Q: What surface of the target does this binder cover?

A: An exposed strand, the loop after it and nearby helices on a DUF4262 domain-containing protein from Streptomyces. Every structure and outcome here is a computed prediction rather than a measurement.

Q: The target sequence is: MSVTSAISPPHTIHYVFDVDGRKPPFAYSSGLAARPGRLYELATTGLPGRWAQGVINSAADQLVNDGLDPGEGLELDAVLQGGYVVRLRRANDTTQCTHARLLASPDVPVWQILTPDKWGFFPGDTHYSEDPEAQPLM

The starting minibinder, of 63 residues, is: QYYLIEVLLIYEGYTIILTMIVKEEKITMKTAFRFVKYFLGREDASDEEIENEYGDRKIKILN

Predicted structure:
Amino acid sequence: MSVTSAISPPHTIHYVFDVDGRKPPFAYSSGLAARPGRLYELATTGLPGRWAQGVINSAADQLVNDGLDPGEGLELDAVLQGGYVVRLRRANDTTQCTHARLLASPDVPVWQILTPDKWGFFPGDTHYSEDPEAQPLM
Amino acid sequence: QYYLIEVLLIYEGYTIILTMIVKEEKITMKTAFRFVKYFLGREDASDEEIENEYGDRKIKILN
């Protein structure tokens, strides 16, 4: 049989959004930290629904496939199309990652996956061309 | 005035929890389908299309 069996993901994706648009949406994983060799969860801010899910899952896959641990400023090139990279940063405020903190611990490291503008700059870069409040730093 | 509603969605083998901040204490399945359509980027899909593809086995209001 040529069908590749689906591997059930061990983690859940939480997508949090305000229907009145008062805050940008955010997403985070839970259960990723429980897997062997992983001691972290992943998050995004400001992305549309299935984009956020895709970014988190692709980043999780690249870290394993490339034998990488998350690190401040680490760039991943197998997450987005078009030659764009994403950049990891350690989240400072994880209080809203409720399920991740409950399942792992209140101290579980959460790495935020930053996505670039069309020029390849990130929030916090001098030349970042989009509203930085649309992709809040955690 | 705002409430947290959690909707479970099984999407392509992944478990997704949609946590919505809404003005209603409870929602109907019709409203849950609307939020699922928003997550999927398929706001123009019919409810029948979503129900046939997902139904109550893959979409569940948790609270």

How do they fit together?

A: The binder's second strand pairs backbone to backbone with the target from Ile13 to Val19. Its first helix rests against target residues including Tyr15, Phe17 and Arg50. Each mutant is compared with its parent, the best design so far.

Q: True or false: with Glu6→Gln and Lys23→Asn, the binder no longer binds as well as the parent.

A: False; predicted binding is about the same. Binder Glu6 loses its hydrogen bond to target His99, and loop residue Lys23 its salt bridge to target Asp20. Both seem dispensable, perhaps because water competes for such polar groups. The parent stays.

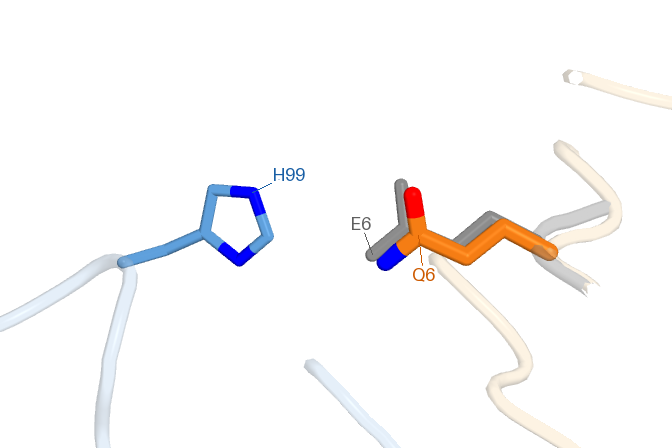
Glu6→Gln beside target His99, with the old side chain gray, the new one orange and target residues blue. Throughout, dashed lines are the polar contacts of just the one model drawn; only those that persist from model to model count as bonds in the text.

Q: Are Ile17→Asn and Ile21→Pro worth making?

A: Probably, yes; a gain in binding is predicted. On the pairing strand, Asn17 keeps the backbone bonds and adds hydrogen bonds to target His14 and His99. Pro21, lacking an amide hydrogen, gives up pairing with target Phe17 and Val19 and only grazes Phe17. Neither substitution can be credited alone, and both carry forward.

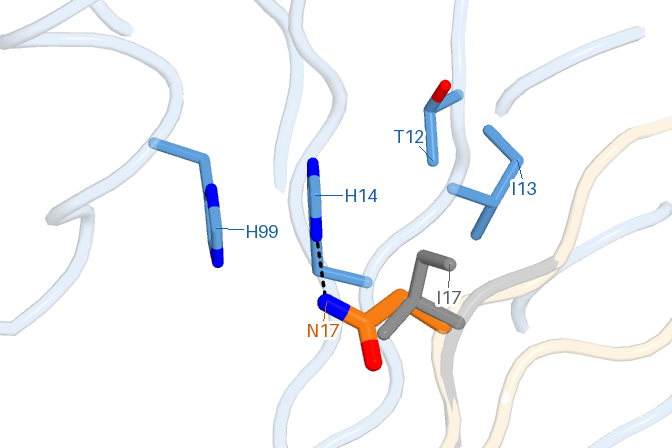
Ile17→Asn with target Thr12, Ile13, His14 and His99.

Q: Do Ile16→Arg and Tyr38→Arg disrupt association with the target?

A: Yes, severely in the prediction, which finds no reliable bound arrangement. In the parent, strand residue Ile16 touches target Ile13 and Gln53, while helix residue Tyr38 covers target Tyr15, Phe17 and Val19. Charge may be costly at one of these sites, but this mutant cannot say which.

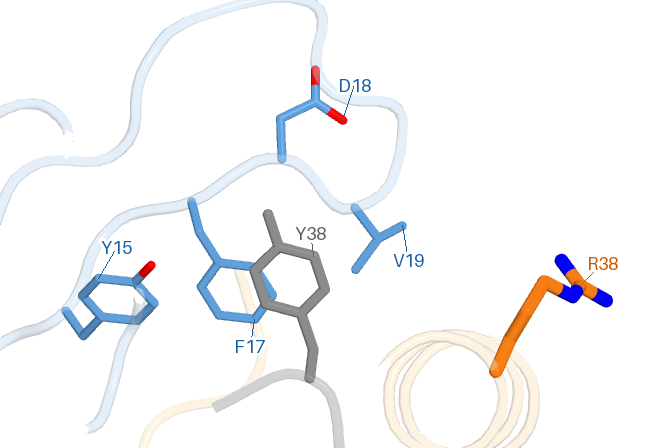
Tyr38→Arg, overlaid on the parent's pose, with target Tyr15, Phe17, Asp18 and Val19.

Q: In which direction do Arg34→Asn and Asp47→Tyr push binding?

A: Sharply downward, as modelled. Binder Arg34 lies against target Val19 in the parent, while Asp47, in the second helix, has no lasting target contact. The mutant cannot be placed with confidence, and these sparse contacts do not explain why.

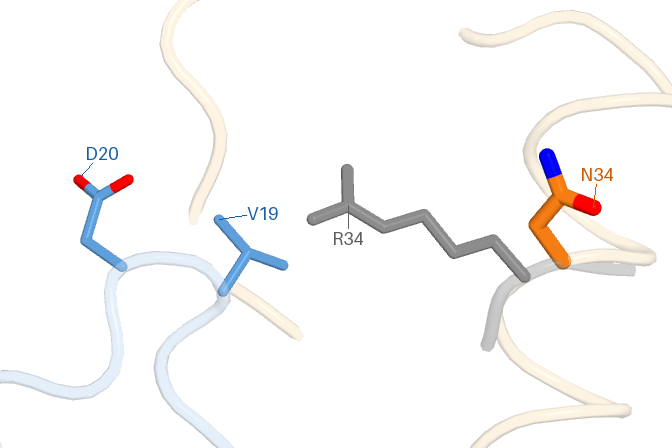
Arg34→Asn near target Val19 and Asp20.

Q: True or false: Ile16→Leu strengthens binding.

A: False; predicted binding weakens. Leucine meets the same target residues, Ile13 and Gln53, so the contacts offer no explanation. Isoleucine branches next to the backbone, which may better suit this strand position.

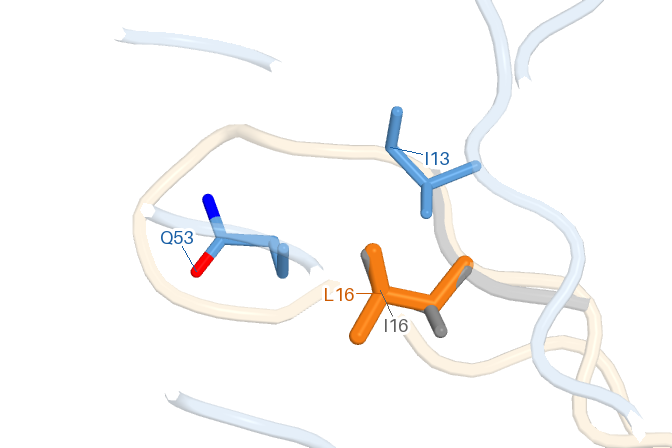
Ile16→Leu against target Ile13 and Gln53.

Q: What is the expected affinity change for Met20→Ala?

A: An increase. Methionine reaches from the binder's strand to target Phe17 and Val19, whereas alanine touches only Phe17. A small side chain may let the surfaces settle together more easily. Ala20 joins the parent.

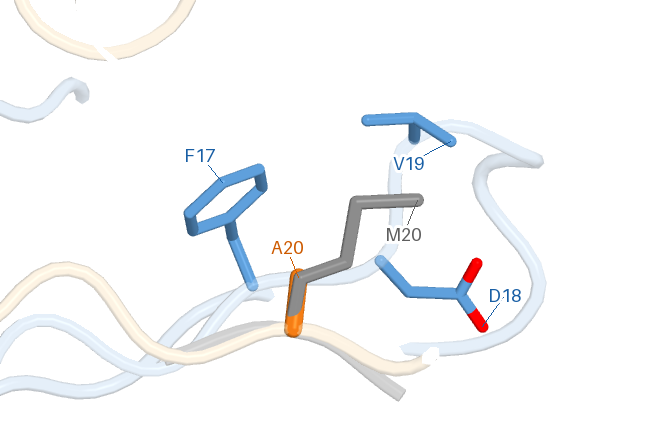
Met20→Ala with target Phe17, Asp18 and Val19.

Q: True or false: with Phe39→Ser, binding falls short of the parent's.

A: True, it is predicted to be far weaker. From the binder's first helix, Phe39 nestles among target Tyr15, Gly49, Arg50 and Gln53. Serine makes backbone hydrogen bonds to Gly49 and Arg50 but packs against only Tyr15, and binder Leu40 loses its packing with Arg50. Those bonds apparently cannot replace the ring.

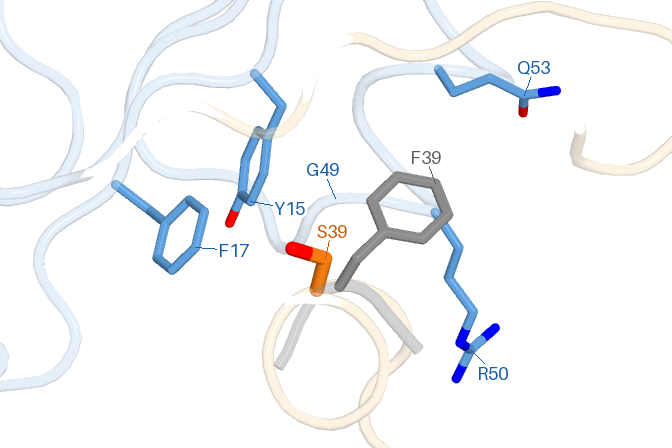
Phe39→Ser among target Tyr15, Phe17, Gly49, Arg50 and Gln53.

Q: What about Phe39→Val? Is it worthwhile?

A: Probably not; binding is predicted to fall. Valine touches target Tyr15, Phe17 and Gly49 but loses Arg50 and Gln53. Binder Ile16 also parts from target Ile13, and binder Leu18 and Tyr38 from target Tyr15. The site seems to need reach as well as hydrophobicity.

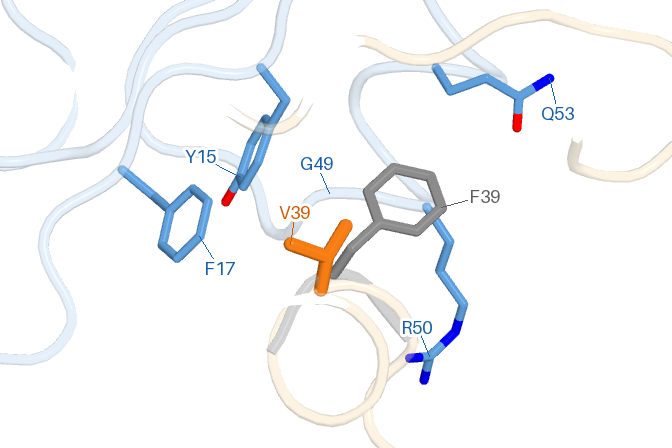
Phe39→Val among target Tyr15, Phe17, Gly49, Arg50 and Gln53.

Q: Does Ile16→Ser disrupt association?

A: Yes, modelled association weakens. Serine hydrogen-bonds to target Gln53 but gives up isoleucine's packing against it and Ile13. Binder Tyr11 likewise trades packing for a hydrogen bond at Gln53. Together with the leucine mutant, this suggests position 16 needs nonpolar bulk of a particular shape.

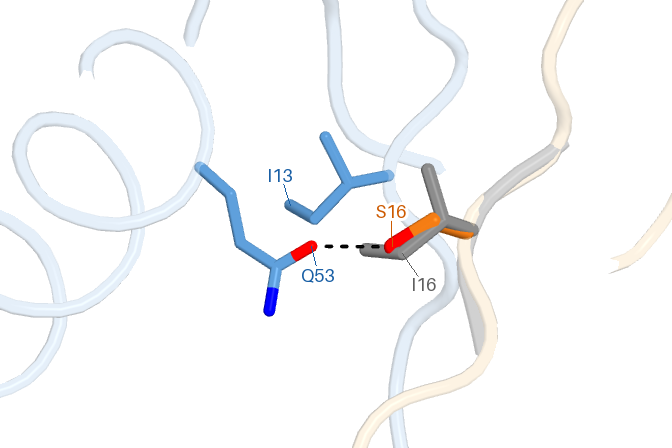
Ile16→Ser beside target Ile13 and Gln53.

Q: Which way do Tyr14→Gln and Asn17→Ile push binding?

A: Upward, in the prediction. On the binder's strand, Tyr14 simply leans on target Asn57. Gln14 hydrogen-bonds to target His11, including its backbone, and to Gln53 and Asn57, while touching Ile13. The restored Ile17 keeps the strand pairing but drops the hydrogen bonds to target His14 and His99. Glutamine's network plausibly helps, though its effect is not isolated. Both substitutions carry forward.

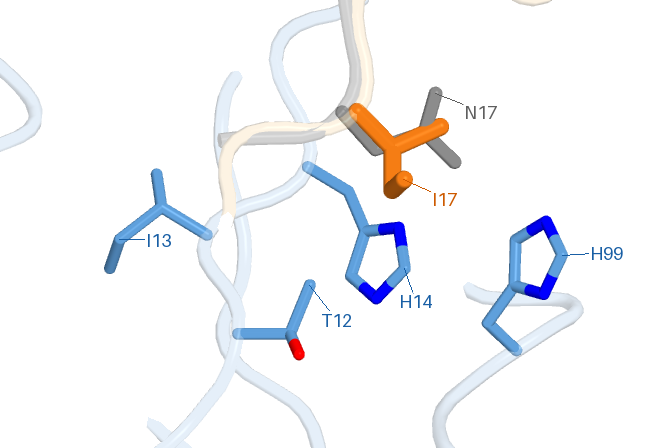
Asn17→Ile with target Thr12, Ile13, His14 and His99.

Q: True or false: Ile17→Tyr with Tyr38→Arg strengthens binding.

A: False; predicted binding is essentially unchanged, and the parent stays. Tyr17 keeps isoleucine's contacts and adds target Thr12. Arg38 leaves target Tyr15, lies against Phe17 and Val19, and hydrogen-bonds to the backbone of Asp18 and Val19. Its tolerance here points to Arg16 as the likelier problem in the earlier double-arginine mutant.

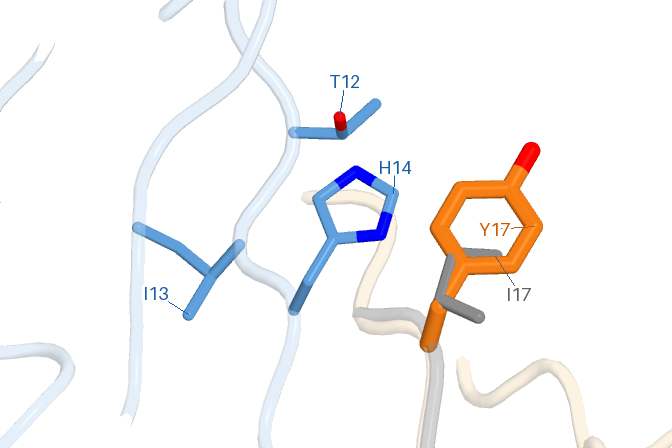
Ile17→Tyr beside target Thr12, Ile13 and His14.

Q: What affinity change is expected from Ala20→Ser and Tyr38→Lys?

A: None to speak of. Ser20, still small, keeps its contact with target Phe17 and adds hydrogen bonds to the backbone of Phe17 and Val19. Lys38 retains target Phe17 but loses Tyr15. The substitutions could be neutral or could offset each other; neither is kept.

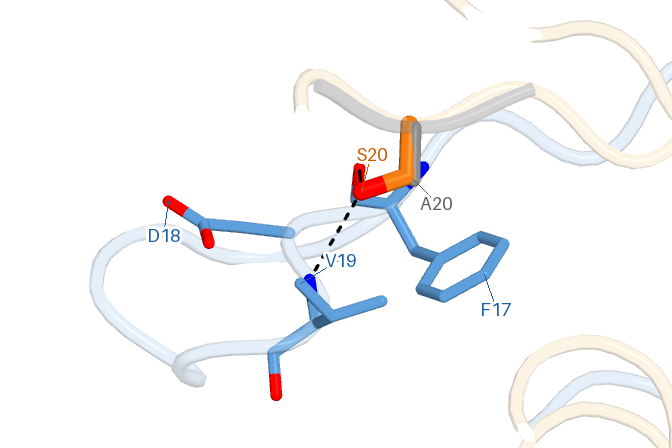
Ala20→Ser with target Phe17, Asp18 and Val19.

Q: True or false: with Phe35→Tyr and Tyr38→Trp, the binder holds less well than the parent.

A: True, according to the prediction. Both helix positions keep target Phe17 and gain Val19, while position 38 loses target Tyr15. The larger rings may crowd each other, though either substitution could be responsible.

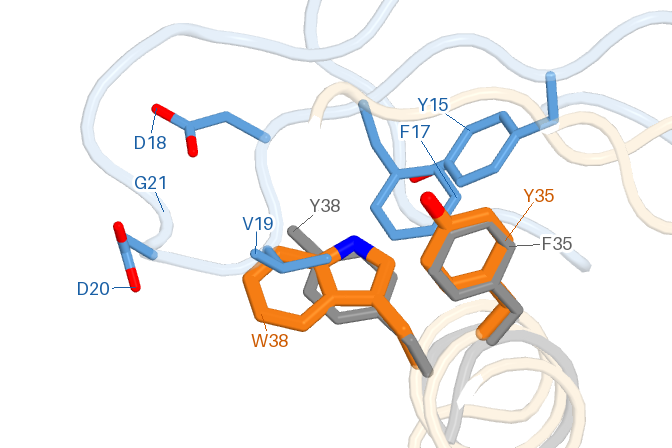
Phe35→Tyr and Tyr38→Trp near target Tyr15, Phe17 and Val19.

Q: Would Leu18→Phe be worth it?

A: Probably not; weaker binding is expected. Leucine on the binder's strand touches target Tyr15, and phenylalanine adds Phe17. Binder Tyr2 also gains hydrogen bonds to target Asp20 and Arg22. Added contacts do not explain a decline, but the ring may be too bulky here.

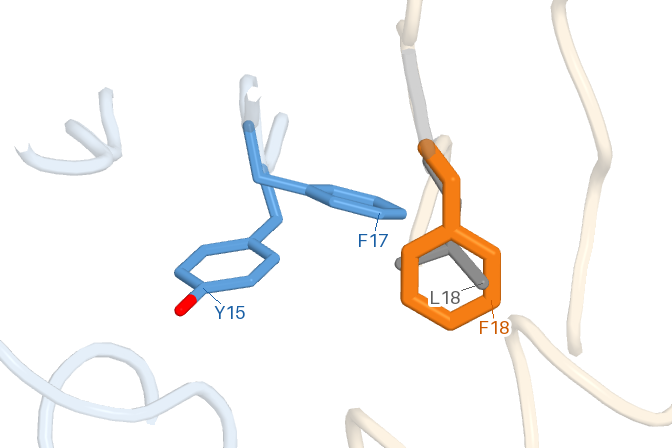
Leu18→Phe against target Tyr15 and Phe17.

Q: Do Phe35→Val and Phe39→Arg disrupt association?

A: Yes, it is predicted to weaken. Val35 still touches target Phe17. Arg39 lies along target Tyr15, Gly49 and Arg50 and hydrogen-bonds to Gln53, but the backbone bond to Arg50 disappears, as does binder Leu40's packing there. A positive charge beside Arg50 may be unfavorable, although Val35 could contribute.

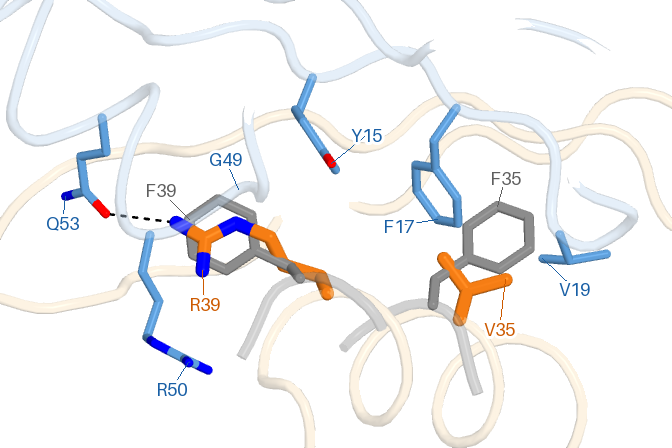
Phe35→Val and Phe39→Arg with target Tyr15, Phe17, Gly49, Arg50 and Gln53.

Q: In which direction does Tyr38→Lys alone push binding?

A: Nowhere; predicted binding stays about level. Lysine keeps target Phe17 and loses Tyr15. Meanwhile, binder Arg34 gains a salt bridge to target Asp20, and binder Phe35 reaches target Val19. A ring at position 38 appears optional, and the parent stays.

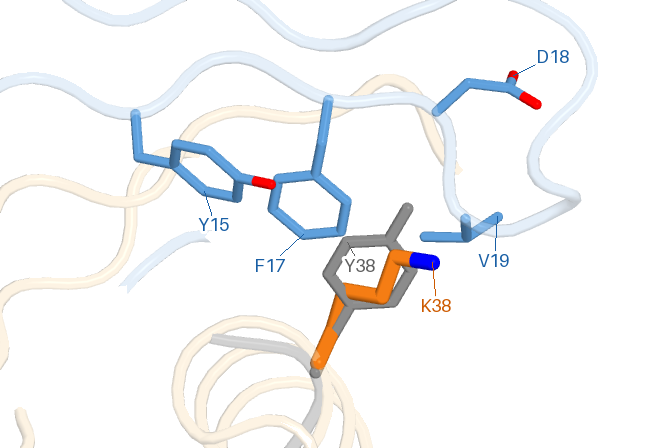
Tyr38→Lys near target Tyr15, Phe17, Asp18 and Val19.

Q: Which design is best overall?

A: The one carrying Tyr14→Gln, Met20→Ala and Ile21→Pro, with position 17 back at isoleucine. It is predicted to bind far better than the start, with a confidently modelled interface.

Its sequence is: QYYLIEVLLIYEGQTIILTAPVKEEKITMKTAFRFVKYFLGREDASDEEIENEYGDRKIKILN

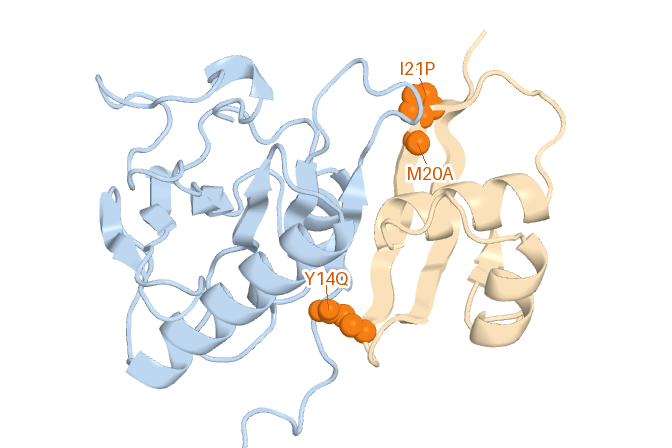
The whole final complex, with the target pale blue, the binder pale orange and side chains that differ from the start as orange spheres.

Q: What does this target want from a binder?

A: The predictions favor a strand that pairs through binder Thr15, Ile17 and Thr19 with target Ile13, Tyr15 and Phe17. Along it, they prefer isoleucine at 16 against target Ile13 and Gln53, leucine at 18 against Tyr15, and a small residue at 20 against Phe17. From the helix, they favor Phe39 bridging target Tyr15 and the helix bearing Arg50.

Binder Gln14, with its hydrogen bonds, and Pro21 belong to the favored design, though neither is assessed alone. Position 17 seems adaptable, and 38 accepts long, positively charged side chains.

The predictions argue against leucine, serine or probably arginine at 16, phenylalanine at 18, and smaller residues at 39. They also disfavor enlarging the rings at 35 and 38 together, combining Val35 with Arg39, and combining Asn34 with Tyr47.